# Designing a nanobody against elongation factor P

How can a binder cover greasy side chains when charged and polar groups lie right beside them? This site on elongation factor P from Sphingomonadales mixes leucines, isoleucine and phenylalanine with glutamate, glutamines, lysines and arginine, spread over strands and loops. Burying hydrocarbon is generally favorable, but stripping water from a polar group has a cost unless the binder supplies a partner.

Target sequence: MPILVAAVCLAAPAPALSQSGAPLTTLPVGRYQCSLPGDAGGAAWVPIEELRFSIKNASRYLSPQGDGTYLMRGKELVFTRGPLKDQRFQRMGTSILRKIGVDGSLSRLRCVRTGPLQ

Starting nanobody: QVQLVESGGGSVQAGGSLRLSCAASGQTSSILSMGWFRQAPGKEREGVAALRRKDGSTYYADSVKGRFTVSLDNAKNTVYLQMNSLKPEDTALYYCAASLTSSNLLLDLEIFLYWGQGTQVTVSA

Structure prediction before any mutation:
Amino acid sequence: MPILVAAVCLAAPAPALSQSGAPLTTLPVGRYQCSLPGDAGGAAWVPIEELRFSIKNASRYLSPQGDGTYLMRGKELVFTRGPLKDQRFQRMGTSILRKIGVDGSLSRLRCVRTGPLQ
Amino acid sequence: QVQLVESGGGSVQAGGSLRLSCAASGQTSSILSMGWFRQAPGKEREGVAALRRKDGSTYYADSVKGRFTVSLDNAKNTVYLQMNSLKPEDTALYYCAASLTSSNLLLDLEIFLYWGQGTQVTVSA
């Protein structure tokens, strides 16, 4: 009779913890560089040198154009203040971000963590 | 946070002219490039003309070279598109866009982070 309660244990693992795409509380601290795919016959990725930023901590970033704040909502990075305000990126795996365009579709623009803060 | 507001769209006969304006507001000192894109029904959005703020360089799609001129008034943070000798195939929704980059990819929409809502241009035969 007590064992029938075992079916309940399973609901506990909670969606927040069981999904591989569960929100990371922090985007890895470090420097990020954004790039576009290269042309046929050229480099696979062409960096957009002025489009870069550093993640300082759970809420702050720096860029060549100034600093600001960001927020992680699940897999989505949203810049909330500063030069990149309202720009949205989808996190793809550990350290790759793809820009979400104005129409909500994923762009070929991606940003990749290139190293730790200096 | 940059906001872009286009104006100057409308209807015109083939051979006519229109001048589009795009006023930028907010953190405009971070903008390194501005441009115009267009989208006709059933087509993908395409680059029309762009300008790099640093040196004033301009870039044009082949289909508009010699007919369209992009210019910038830095004091007003306003980019203009003078469209002359308009053709029915220029009919589209015209978007202003701004970028934090000064790369040579100025007609590539993917480097543009800020967009206006668009202004309609209609050219009658």

Every structure here is computed, and every verdict on binding is a prediction drawn from scoring a modeled interface, not a measurement. Residues are numbered sequentially along each chain, without an antibody numbering scheme.

In the starting model, the binder's CDR3 sets Leu100 against target Gln65 and Thr101 against target Ile48. Binder Glu110 meets target Leu36 and Arg108, binder Leu113 meets target Leu51, Gln87 and Lys99, and binder Tyr114 hydrogen-bonds to the backbone of target Pro83. From CDR1, Ser30 and Leu32 touch target Gln65 and Glu50, respectively, while framework Gln1 and Trp115 touch target Lys85 and Val102. Each step makes substitutions in the best binder so far, called the reference, and is compared with it.

1. What does L100A/S102D/D108S, all in CDR3, do to the starting design? It is predicted to diminish binding, so the start remains the reference. There, binder Leu100 rests against target Gln65, Ser102 has no lasting contact, and Asp108 grazes target Arg108. The variant cannot be placed reliably, so its contacts are unknown. Shortening the leucine may cost packing, but a negative charge also moves along the loop, and the effects cannot be separated.

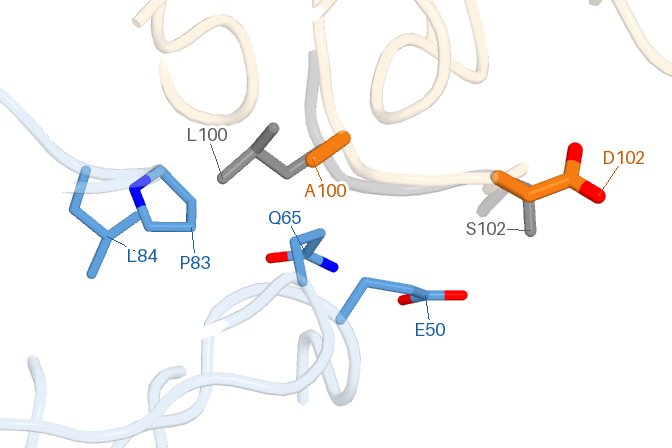
L100A and S102D are shown with target Glu50, Gln65, Pro83 and Leu84, with old side chains gray, new ones orange and target residues blue. Throughout, dashed lines are the polar contacts of just the one model drawn; the text goes by what most predictions agree on, which may be fewer bonds.

2. How does E110W/L113H compare? It is far inferior by the score and is dropped. Binder Glu110 forms a salt bridge with target Arg108, which tryptophan cannot do. Binder Leu113 lies against target strand residues Leu51, Gln87 and Lys99, where histidine would offer a more polar surface. Either substitution could be responsible, and the model settles on no dependable arrangement.

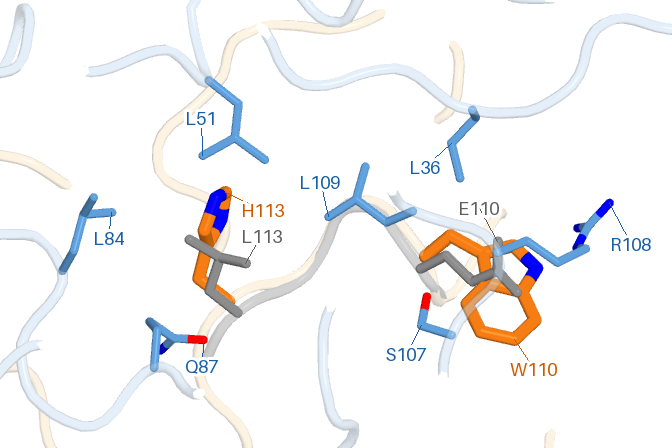
E110W and L113H, laid onto the earlier design's pose, appear with target Leu36, Leu51, Gln87 and Arg108.

3. What follows from E110L/F112Q/L113I? Predicted affinity decreases sharply, and the reference stands. Leucine removes the binder's charge at 110, while isoleucine moves the branch at 113 closer to the backbone. Binder Phe112 has no consistent target contact, though it might support the CDR3 loop. With the variant's position uncertain, no single cause can be assigned.

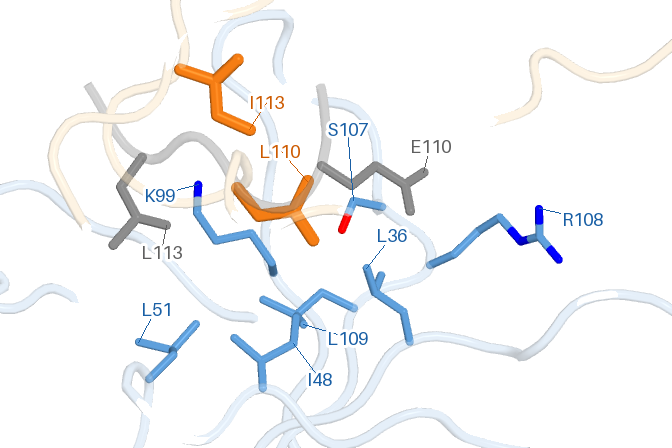
E110L and L113I are drawn with target Leu36, Leu51, Lys99 and Arg108.

4. How does L32F/S102G/L113F fare? It is about level by the score and is not kept. Binder Phe113 retains the leucine's contacts, including a backbone hydrogen bond to target Gln87, and also reaches target Leu84 and Leu109. In CDR1, however, Phe32 only brushes target Glu50, which Leu32 packs against. Binder Gly102, like the serine, makes no stable contact. A gain at 113 may be offset by a loss elsewhere.

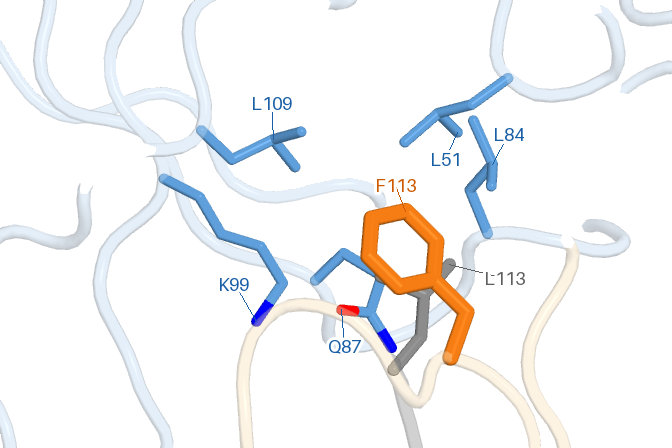
L113F is shown among target Leu51, Leu84, Gln87, Lys99 and Leu109.

5. What is the effect of S30N/Y114H? Predicted affinity is essentially unchanged, and the reference stays. Binder Asn30 sits against target Gln65 as serine does. Binder His114 only skims target Pro83, losing the tyrosine's hydrogen bond to that backbone. The bond may therefore contribute little, unless the asparagine compensates for it.

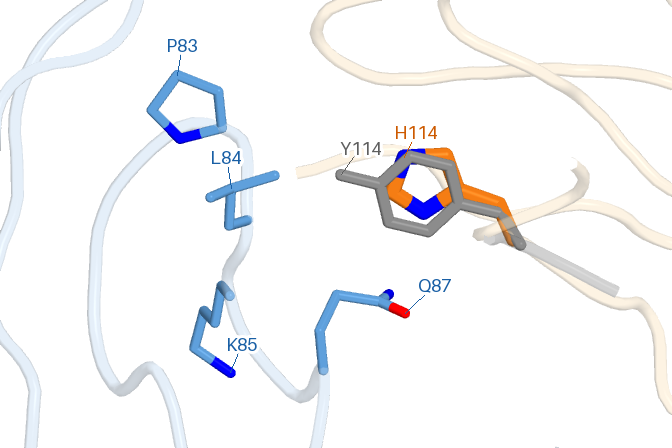
Y114H appears beside target Pro83, Leu84, Lys85 and Gln87.

6. Where does E110Y/Y114Q leave the design? The variant is inferior by the score and is set aside. Tyrosine lacks the charge that pairs binder Glu110 with target Arg108, and glutamine may be too short to reach the backbone of target Pro83 as binder Tyr114 does. Both explanations are inferences, since no trustworthy complex emerges.

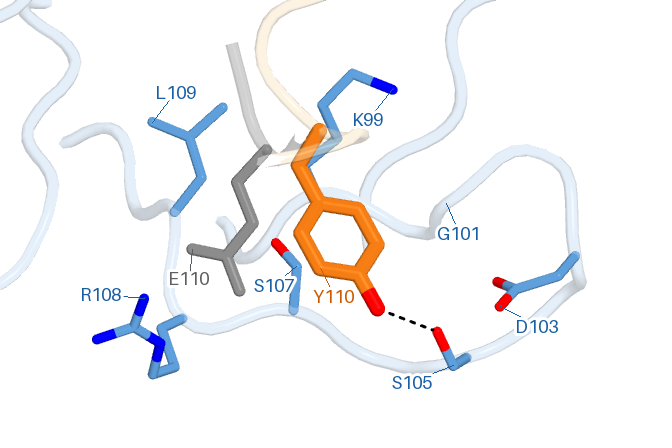
E110Y is drawn with target Lys99, Ser107, Arg108 and Leu109.

7. What does E110M do alone? Predicted affinity decreases, so glutamate stays. Methionine is flexible and could in principle lie against target Leu36, but it cannot form a salt bridge with target Arg108. Although its placement is unresolved, this isolated substitution suggests that the starting binder benefits from a carboxylate here, in keeping with steps 2, 3 and 6.

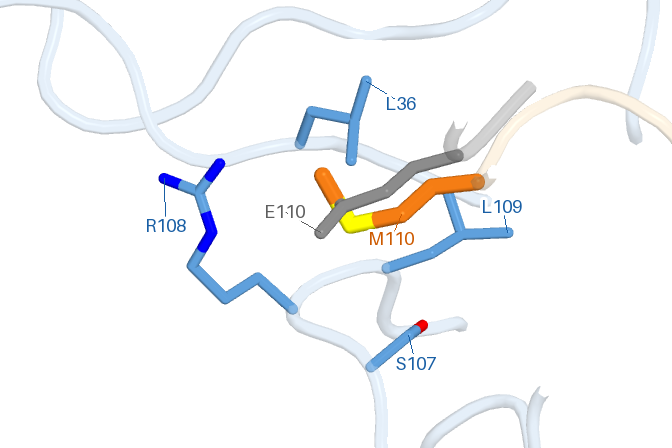
E110M is shown with target Leu36, Ser107, Arg108 and Leu109.

8. What comes of L32V/S102H? The pair is predicted to diminish binding and is not carried forward. Valine may lack the reach that brings binder Leu32 to target Glu50, and histidine adds bulk at a CDR3 position with no persistent target contact. The modeled complex is too uncertain to distinguish these possibilities.

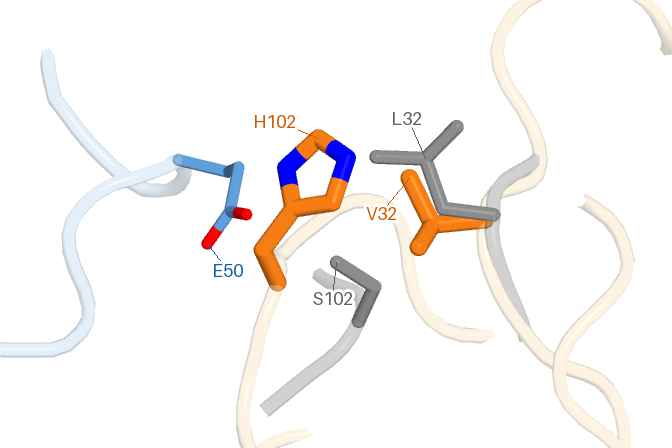
L32V and S102H, laid onto the earlier design's pose, are shown with target Glu50.

9. How does L100K compare with the reference? By the score it is far inferior, and leucine is retained. Binder Leu100 lies against target Gln65, whereas the lysine variant finds no convincing fit. A plausible reason is that lysine brings a charge to a spot where it would lose water without gaining a suitable partner.

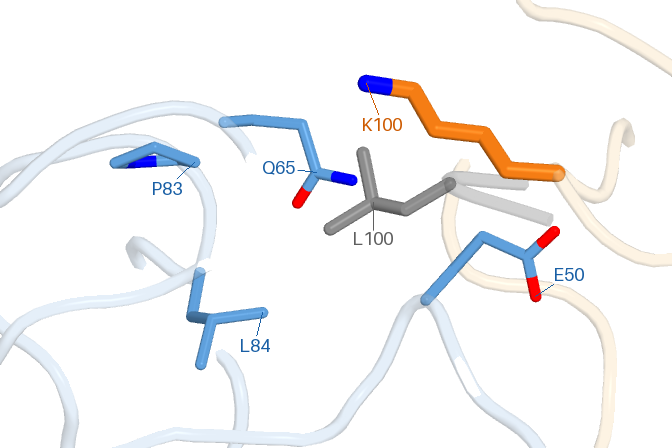
L100K appears with target Glu50, Gln65, Pro83 and Leu84.

10. What happens with L100V/L113V? Predicted affinity decreases greatly, and both leucines stay. Valine is also hydrophobic, but it is shorter and branches next to the backbone. It may fail to reach target Gln65 from binder position 100, or target Leu51, Gln87 and Lys99 from 113. The new contacts cannot be established, but hydrophobicity alone appears insufficient at one or both positions.

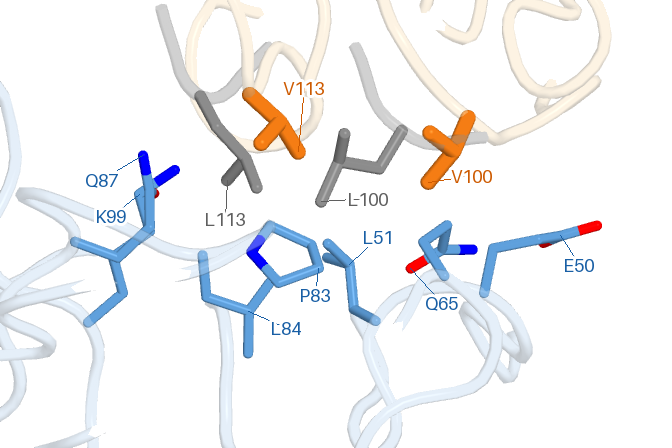
L100V and L113V are drawn with target Leu51, Gln65, Gln87 and Lys99.

11. What does T101D/Y114D bring? It is predicted to diminish binding strongly and is discarded. In the reference, binder Thr101 touches target Ile48, and binder Tyr114 bonds to the backbone of target Pro83. Aspartate at 101 would put a negative charge near that isoleucine and target Glu50, while aspartate at 114 gives up the tyrosine's ring and reach. Either could hurt, and there is no reliable geometry to decide between them.

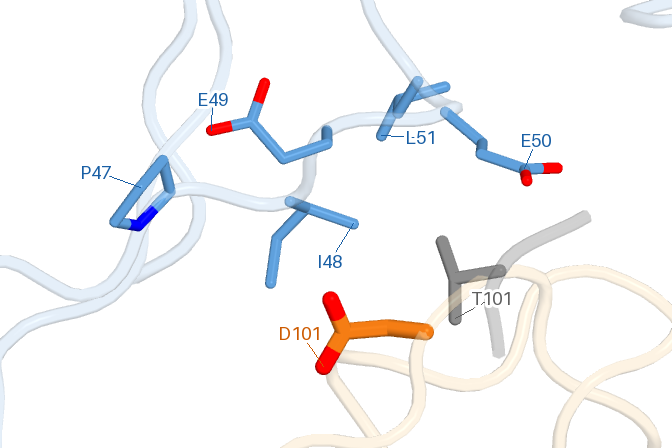
T101D is shown alongside target Pro47, Ile48, Glu49, Glu50 and Leu51.

12. How does S102A/D108R fare? It is superior by the score and becomes the reference. Binder Ala102 lightly touches target Glu50, where serine has no regular contact, and neighboring binder Thr101 gains a hydrogen bond to that glutamate. Yet the binder's new Arg108 sits close to the target's own Arg108, bringing like charges together. Binder Glu110 also loses its packing against target Arg108, and binder Leu113 loses target Leu51. The loop may settle more favorably near target Glu50, but the contacts do not clearly explain the gain.

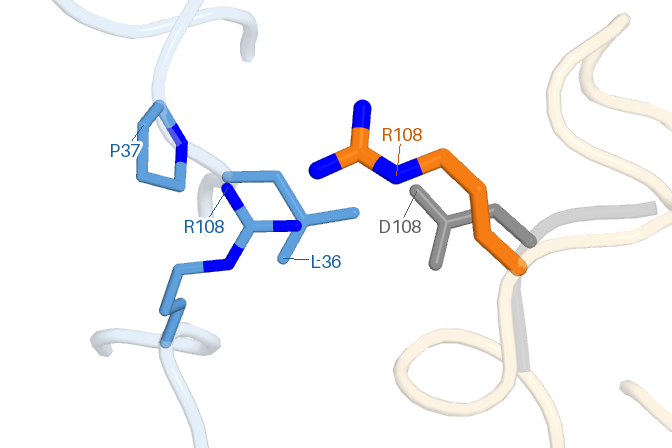
Binder substitution D108R appears with target Leu36, Pro37 and Arg108.

13. What is the effect of S99G on this reference? Predicted affinity decreases, and serine is kept. Neither residue at this CDR3 position holds a contact with the target, so the interface offers no explanation. Glycine allows more backbone freedom and may leave the loop less well organized.

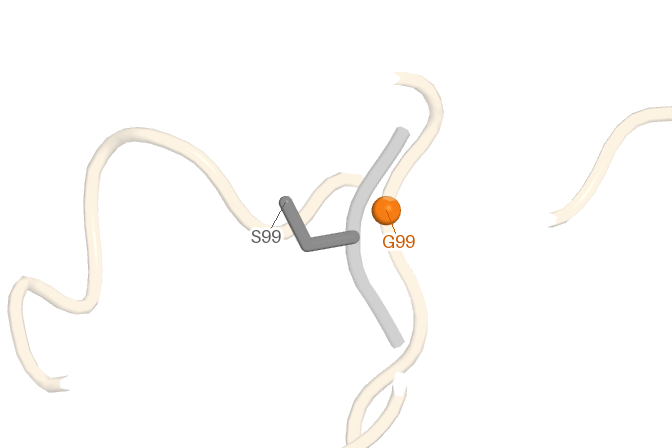
S99G is shown with no target residue close enough to be drawn.

14. What does L100K do in the present background? It is predicted to diminish binding greatly and is again dropped. Binder Leu100 now contacts target Leu51 as well as Gln65, while the lysine variant cannot be positioned with confidence. The same result in two backgrounds supports the inference that this partly hydrophobic spot tolerates a positive charge poorly.

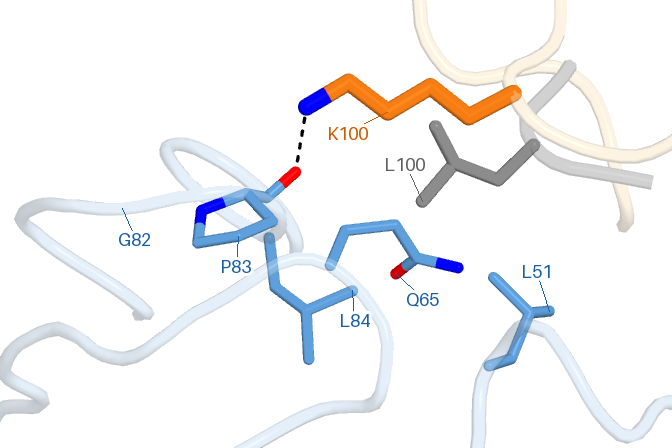
L100K is drawn with target Leu51, Gln65, Gly82, Pro83 and Leu84.

15. What follows from L113W? Predicted affinity increases greatly, and the variant becomes the reference. Beforehand, binder Leu113 engages only target Gln87, through packing and a backbone hydrogen bond. Tryptophan keeps both and extends to target Leu51, Leu84, Phe89, Lys99 and Leu109. Because the substitution is made alone, the gain belongs to it. The broad indole ring probably fills a largely hydrophobic hollow that leucine leaves partly empty.

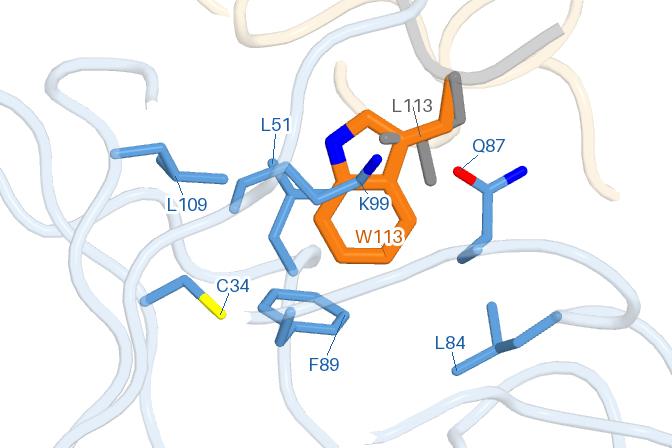
L113W is shown among target Leu51, Leu84, Gln87, Phe89, Lys99 and Leu109.

16. What comes of L100Q/T101V/A102S? The combination is predicted to boost binding, and all three substitutions enter the reference. Binder Gln100 keeps contact with target Leu51 but gives up Gln65. Binder Val101 loses the threonine's hydrogen bond to target Glu50, still lies against Ile48 and Glu50, and adds Leu51. Restored binder Ser102 turns the alanine's light touch into a backbone hydrogen bond with target Glu50. The loop may thus cover more hydrocarbon while still giving the glutamate a polar partner, though no single substitution can take the credit.

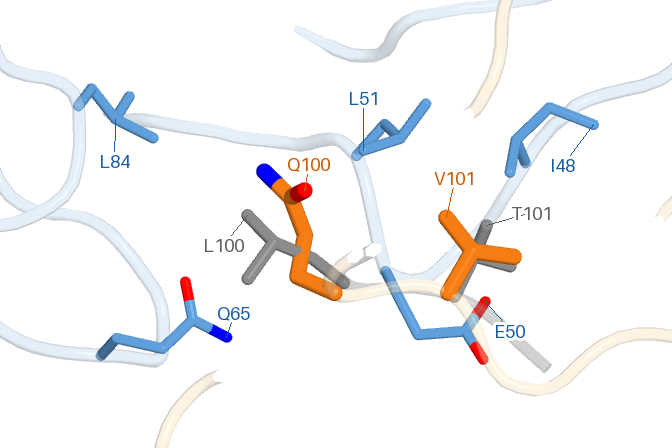
L100Q and T101V appear with target Ile48, Glu50, Leu51, Gln65 and Leu84.

17. How does Q27E, in CDR1, compare? It is far inferior by the score, so glutamine stays. Binder Gln27 makes only glancing contact with target Gln65, Gly82 and Pro83, and glutamate maintains none. So small a contact change does not explain so large a loss. The added charge may be unfavorable at this edge of the site, or may alter CDR1.

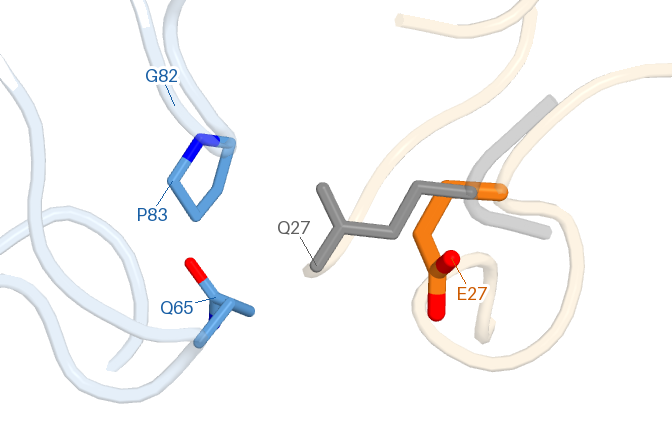
Q27E is drawn with target Gln65, Gly82 and Pro83.

18. What happens with S102G/R108S/W113Y? Predicted affinity decreases steeply, and the reference holds. Binder Gly102 preserves the backbone hydrogen bond to target Glu50, and binder Ser108 removes the like-charge pairing without forming a lasting contact. Binder Tyr113 keeps the tryptophan's other contacts but loses target Phe89 and Leu109. Elsewhere, binder Gln100 gains target Gln65, and binder Glu110 gains contact with target Leu109 and a backbone hydrogen bond to target Lys99. Poorer filling at 113 is a plausible cause, but the other substitutions may contribute.

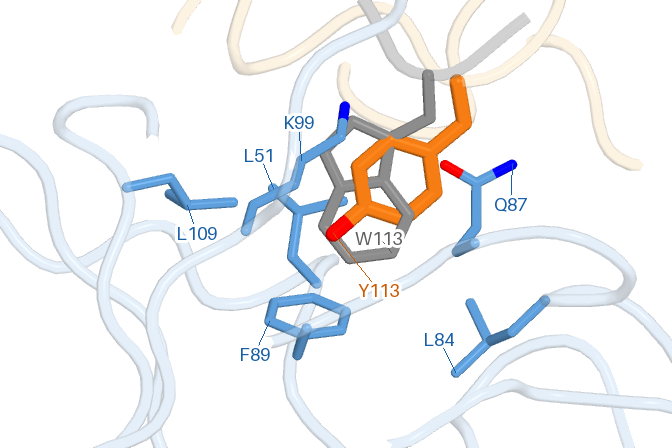
W113Y is shown with target Leu51, Leu84, Gln87, Phe89, Lys99 and Leu109.

The best design overall comes from step 16. It carries L100Q/T101V/D108R/L113W relative to the start, with position 102 back at serine. It is far superior to the start by the score, and its interface is modeled with confidence.

Final nanobody: QVQLVESGGGSVQAGGSLRLSCAASGQTSSILSMGWFRQAPGKEREGVAALRRKDGSTYYADSVKGRFTVSLDNAKNTVYLQMNSLKPEDTALYYCAASQVSSNLLLRLEIFWYWGQGTQVTVSA

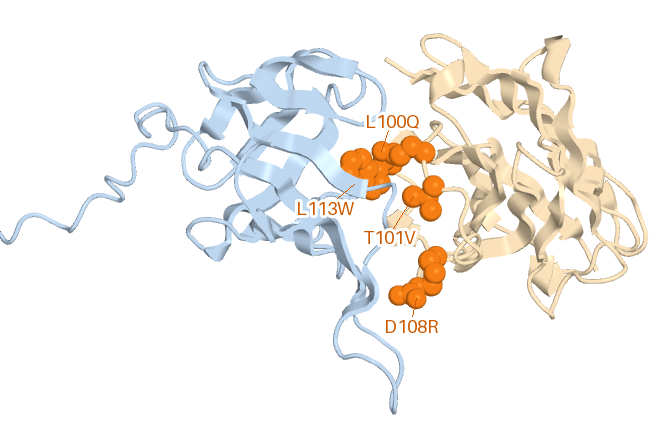
The whole final complex is shown with the target pale blue, the binder pale orange and the side chains that differ from the start as orange spheres.

The predictions favor an interface carried mainly by CDR3. Their clearest preference is for tryptophan at binder position 113, spanning target Leu51, Leu84, Phe89, Lys99 and Leu109 while keeping the backbone hydrogen bond to Gln87. They also favor, as a group, neutral Gln100 and hydrophobic Val101 over target Leu51 and Ile48, with binder Ser102 making a backbone hydrogen bond to target Glu50.

The predictions support keeping binder Glu110, although it is varied only in the starting background and ends up against target Leu36 without its original salt bridge. Binder Arg108 accompanies a predicted gain despite the like charge nearby, but is never tested alone. Binder positions 30 and 114 tolerate asparagine and histidine together.

The single substitutions to avoid, according to the predictions, are lysine at binder position 100, glutamate at 27, glycine at 99 and methionine at 110. Smaller side chains at 100 and 113 and aspartates at 101 and 114 also look unfavorable, though only combinations test them. The results for binder Gln27 and Ser99 suggest that even a residue with little or no target contact can matter to predicted binding.